Nanobody edits against the Enterocloster core-binding domain-containing protein

The target is the core-binding (CB) domain-containing protein from Enterocloster.

Target sequence: MIKEFVNYISSKEASDDTIKDYQLALNKIESDCNQDLNNISQDTLKEYIHRMKSAGLTLTTVKHRFYILLAYYKWAVASKYIDVNPVEGIMSEVDKWYAMA

Starting nanobody, numbered sequentially along the chain: EVQLQESGGGLVQAGGSLRLSCAASGSISSNSFMGWYRQAPGKQREVVAVIIAGIIFGYVDSVKGRFTISRDNAKNTVYLQMNSLKPEDTAVYYCNVLYDDDGLREEWGKGTLVTVSS

All structures and binding outcomes here are computed predictions, not measurements.

Round 1. The binder receives Asn31 to Ser and Ile56 to Val. Asn31, in CDR1, hydrogen-bonds to target Thr18, while Ile56, in CDR2, touches target Ile9. Compared with the starting design, the variant ranks lower for predicted binding and is dropped. Its placement is too uncertain to explain the loss.

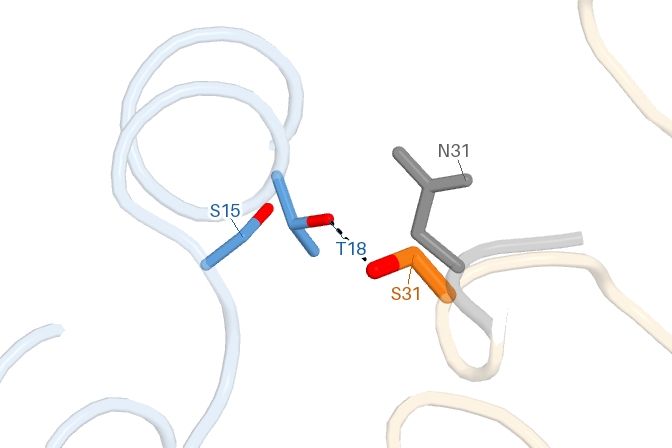
Asn31 to Ser, with the old side chain in gray, the new in orange, and target Ser15 and Thr18 in blue. Each close-up shows one of several predicted models, with close polar atoms joined by dashes; a bond that most other predictions lack is treated as absent in the text.

Round 2. Phe57 to Thr replaces a CDR2 residue with no consistent target contact. The predicted effect is favorable, and the edit is kept. Thr57 makes a backbone hydrogen bond with target Lys74, so the smaller side chain may help the loop settle against the target.

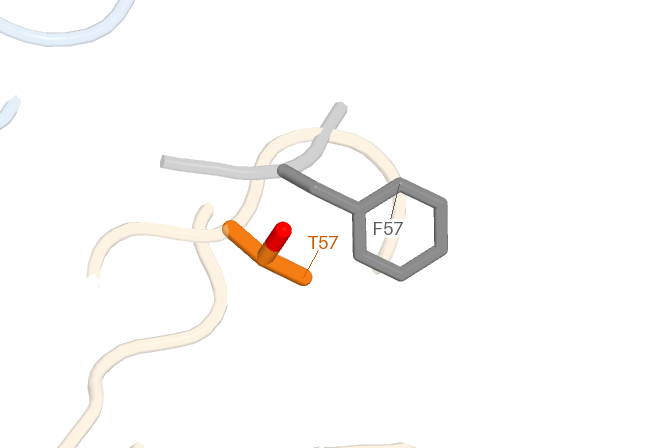
Phe57 to Thr, with no target residue near enough to draw.

Round 3. Arg105 to Trp alters a CDR3 residue that only grazes target Thr60. Binding is expected to persist essentially unchanged, and Arg105 stays. Tryptophan makes the same marginal contact, apparently finding little surface to cover.

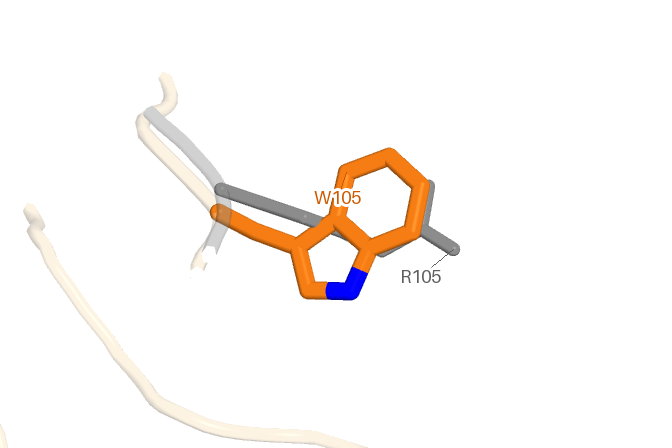
Arg105 to Trp, with no target residue within drawing range.

Round 4. Ile56 to Phe changes a binder residue now resting against target Ala71 and Lys74. Modelled binding is stronger than in the best design so far, and the edit is adopted. The ring reaches target Phe5, Tyr8, Ile9, Ala71 and Trp75, probably filling this hydrophobic patch between helices better than isoleucine does.

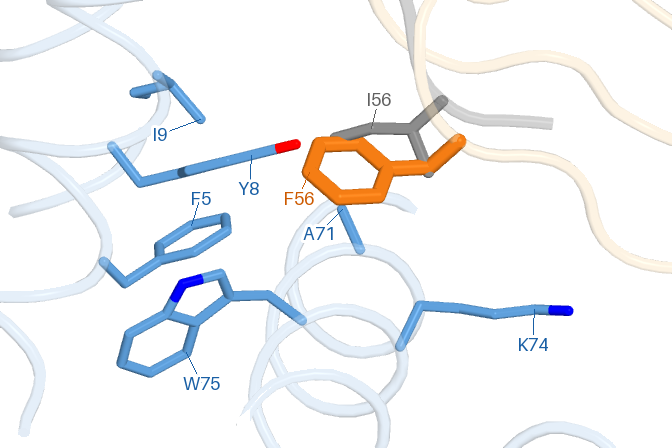
Ile56 to Phe among target Phe5, Tyr8, Ile9, Ala71, Lys74 and Trp75.

Round 5. Phe56 to Thr puts a small polar residue where the binder meets that patch. Against the best design so far, the variant ranks lower for predicted binding and is discarded. Thr56 touches only target Ala71 and Lys74. A new contact between binder Lys64 and target Glu88 seems not to compensate for the lost aromatic packing.

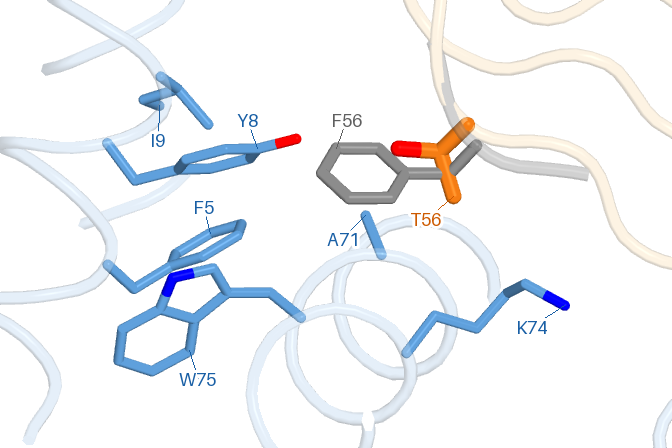
Phe56 to Thr among target Phe5, Tyr8, Ala71, Lys74 and Trp75.

Round 6. Phe56 to His offers the same patch a different ring. The computed effect is strongly unfavorable, so Phe56 remains. Histidine retains target Tyr8 and Ala71 but loses Phe5, Ile9 and Trp75, and binder Lys64 approaches the like-charged target Lys74. The site appears to need nonpolar bulk, which a smaller, polar ring supplies poorly.

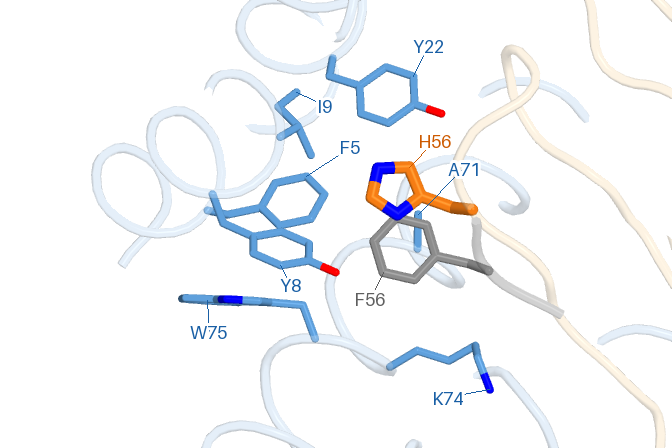
Phe56 to His among target Phe5, Tyr8, Ile9, Ala71 and Trp75.

Round 7. Leu98 to Ile reshapes a CDR3 residue lying against target Thr60, Lys63, His64 and Tyr67. Predicted binding stays about level, and the edit is set aside. Ile98 gives up target His64, while binder Ile52 gains target Tyr22 and binder Glu106 hydrogen-bonds to target Thr60. These shifts may offset one another.

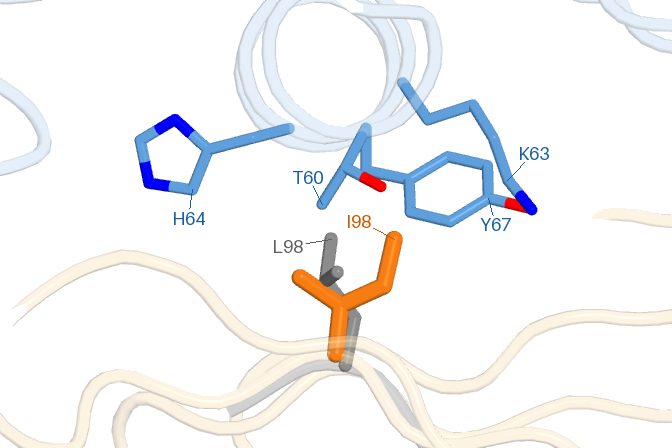
Leu98 to Ile beside target Thr60, Lys63, His64 and Tyr67.

Round 8. Leu98 to Lys brings a positive charge to the same target surface. Modelled binding is far weaker than in the best design so far, and Leu98 is retained. No reliable arrangement emerges, so repulsion from target Lys63 and the cost of burying a charge are only plausible explanations.

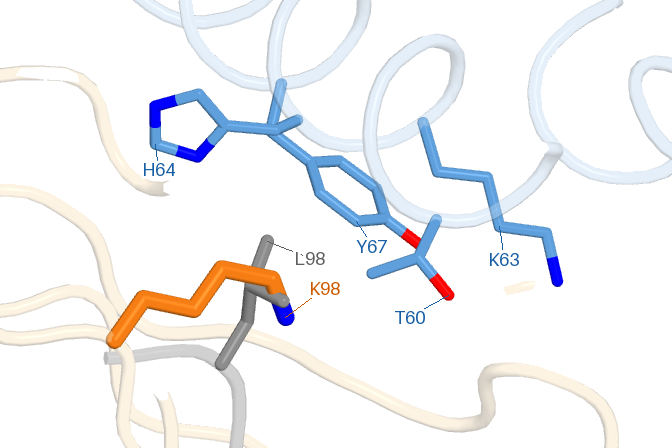
Leu98 to Lys beside target Thr60, Lys63, His64 and Tyr67.

Round 9. Gly58 to Phe is paired with Asp100 to His. Binder Gly58 skims target Leu70, Lys74 and Glu88, while binder Asp100 has no stable partner. The variant outranks the best design so far for predicted binding, and both edits carry forward. Phe58 lies against target Leu70 and Met91, and His100 hydrogen-bonds to target Asp21. Added hydrophobic packing could help, as could replacing an acid near another acid, but their contributions cannot be separated.

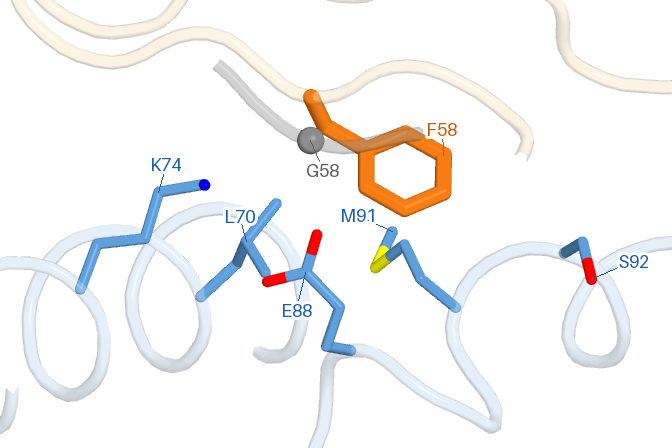
Gly58 to Phe near target Leu70, Lys74, Glu88, Met91 and Ser92.

Round 10. The binder edits are Ser30 to Asn, Leu98 to Tyr, His100 to Thr and Arg105 to Gln. Ser30 brushes target Ser15 and Thr18, Leu98 covers the surface around target His64, His100 bonds to target Asp21, and Arg105 grazes target Thr60. Their combined predicted effect is unfavorable, and none is kept. Tyr98 hydrogen-bonds to target Lys63 but leaves target Tyr67, Thr100 scarcely reaches target Asp21, and Asn30 and Gln105 lack lasting contacts. Binder Glu106 also loses its salt bridge to target Lys63. Any of these losses could contribute.

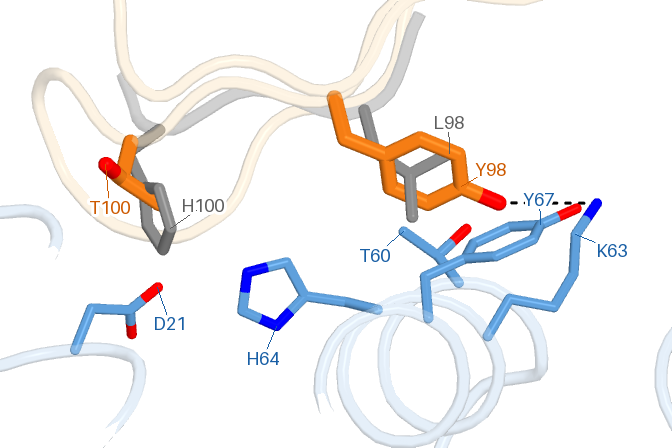
Leu98 to Tyr and His100 to Thr near target Asp21, Lys63, His64 and Tyr67.

Round 11. Leu98 to Ile returns alongside Arg105 to Lys, with both old binder residues placed as before. With these edits, binding is expected to strengthen, and both are retained. Ile98 again touches target Thr60, Lys63 and Tyr67, Lys105 stays peripheral, and binder Phe58 gains target Glu88. The contacts do not clearly explain the improvement, and Ile98 alone made no clear difference in an earlier design.

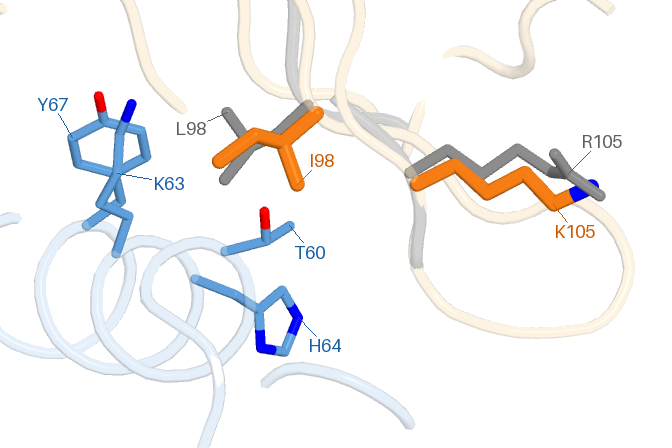
Leu98 to Ile and Arg105 to Lys with target Thr60, Lys63, His64 and Tyr67.

Round 12. Phe33 to Ile shrinks a CDR1 residue that meets target Tyr22, His64, Tyr67 and Ile68. Modelled binding is about as strong as in the best design so far, which stands. Ile33 keeps only target His64 and Tyr67. Gains elsewhere, including a backbone hydrogen bond between binder Ala53 and target Tyr22, may balance the losses.

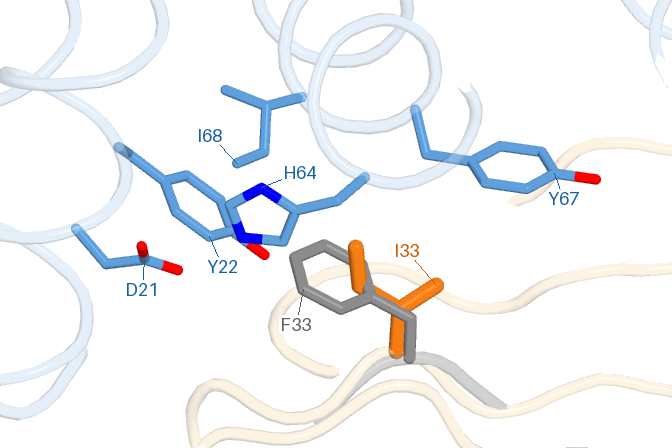
Phe33 to Ile near target Asp21, Tyr22, His64, Tyr67 and Ile68.

Round 13. Phe33 to Ile is combined with Ala53 to Gly, Gly54 to Glu and Ile55 to Glu. In the binder, Phe33 sits as before, Ala53 touches target Tyr22, Gly54 has no regular partner, and Ile55 meets target Lys12. The variant ranks above the best design so far for predicted binding and replaces it. Glu55 rests against target Tyr8 and hydrogen-bonds to it, Ile33 holds target His64 and Tyr67, Gly53 only brushes target Tyr22, and Glu54 remains unengaged. Because Ile33 alone was neutral, the gain probably involves the CDR2 edits, though none is isolated.

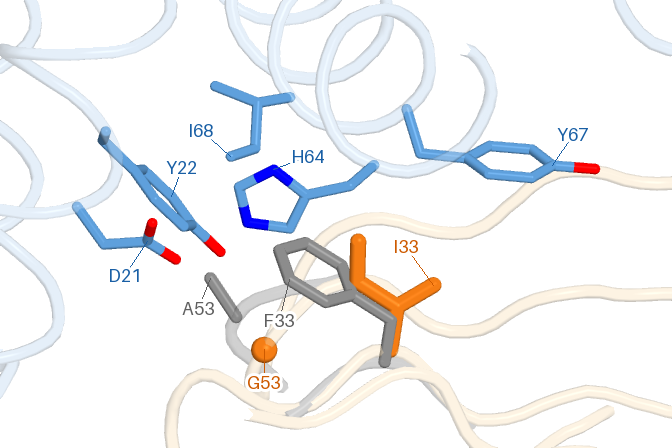
Phe33 to Ile and Ala53 to Gly near target Tyr22, His64, Tyr67 and Ile68.

Round 14. Ile52 to Leu accompanies Phe56 to Val. Binder Ile52 touches target Tyr67, and binder Phe56 meets target Phe5, Tyr8, Ala71 and Trp75. The computed effect is unfavorable, and both edits are dropped. Leu52 adds target Ile68, but Val56 keeps only target Ala71, and binder Glu55 loses target Tyr8. An underfilled hydrophobic patch would fit earlier rounds, although Leu52 may share responsibility.

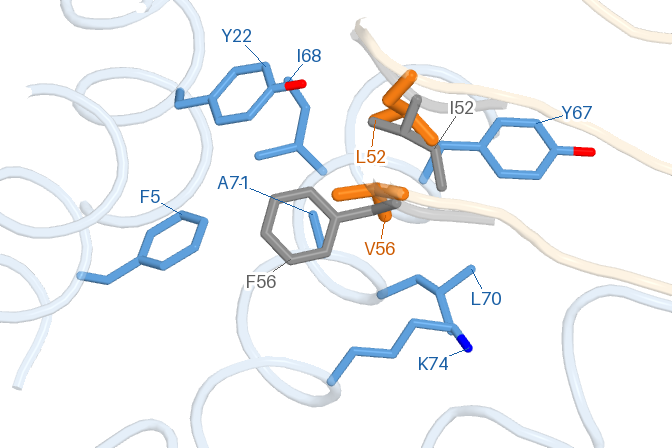
Phe56 to Val and Ile52 to Leu near target Phe5, Tyr67, Ile68 and Ala71.

Round 15. Ile33 to Thr introduces a hydroxyl where the binder touches target His64 and Tyr67. Binding is expected to weaken, so Ile33 stays. Thr33 retains only target Tyr67. Since phenylalanine and isoleucine performed alike here, threonine is probably too small or too polar to span the site.

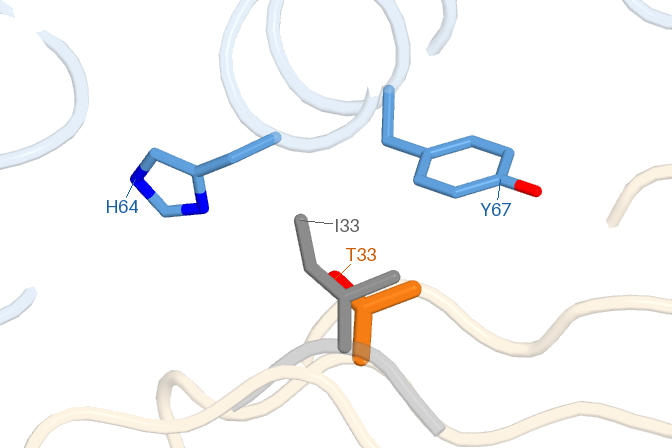
Ile33 to Thr beside target His64 and Tyr67.

Round 16. Gly53 to Lys adds a long side chain where the binder lightly touches target Tyr22. Modelled binding roughly matches the best design so far, and Gly53 remains. Lys53 lies along target Thr18, Tyr22 and Ile68 and forms a salt bridge with target Asp21. Desolvating and immobilizing the lysine may cost as much as these contacts return.

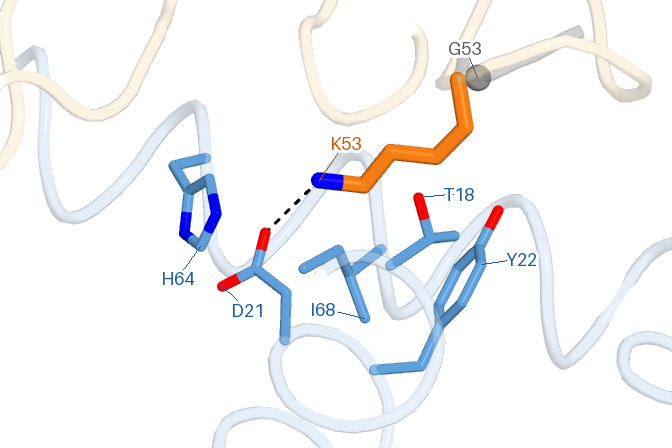
Gly53 to Lys near target Thr18, Asp21, Tyr22, His64 and Ile68.

The overall best design comes from round 13. It ranks far above the start for predicted binding, and its interface is confidently modelled. Its new residues are Ile33, Gly53, Glu54, Glu55, Phe56, Thr57, Phe58, Ile98, His100 and Lys105.

Final sequence: EVQLQESGGGLVQAGGSLRLSCAASGSISSNSIMGWYRQAPGKQREVVAVIIGEEFTFYVDSVKGRFTISRDNAKNTVYLQMNSLKPEDTAVYYCNVIYHDDGLKEEWGKGTLVTVSS

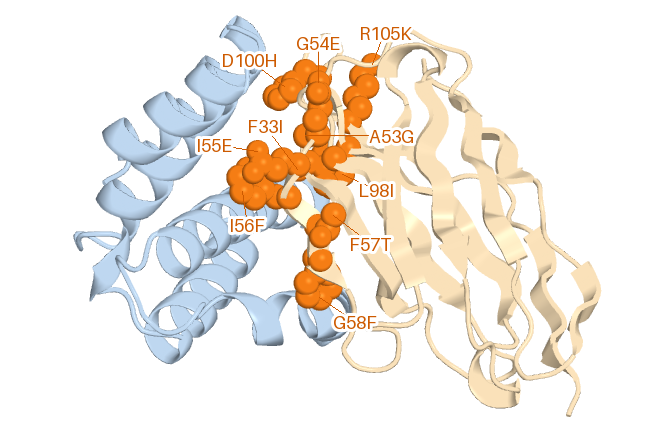
The final complex, with the target pale blue, the binder pale orange and side chains that differ from the start as orange spheres.

The predictions favor a binder that covers the target's helices with nonpolar side chains. The clearest preference is for phenylalanine at binder position 56, against target Phe5, Tyr8, Ala71 and Trp75. Position 33 accepts isoleucine or phenylalanine over target His64 and Tyr67, and position 98 suits leucine or isoleucine beside target Thr60 and Lys63. Binder Phe58 extends this coverage to target Leu70 and Met91, although it was introduced only as part of a pair.

Polar contacts surround this core. Binder Thr57, with its backbone bond to target Lys74, is favored on its own. The best model also pairs binder Glu55 with target Tyr8, binder His100 with target Asp21 and His64, and binder Tyr37 and Glu106 with target Lys63, though their individual value is untested. The predictions discourage small or polar residues at binder position 56, threonine at 33 and lysine at 98, and they show no clear reward for tryptophan at 105 or lysine at 53.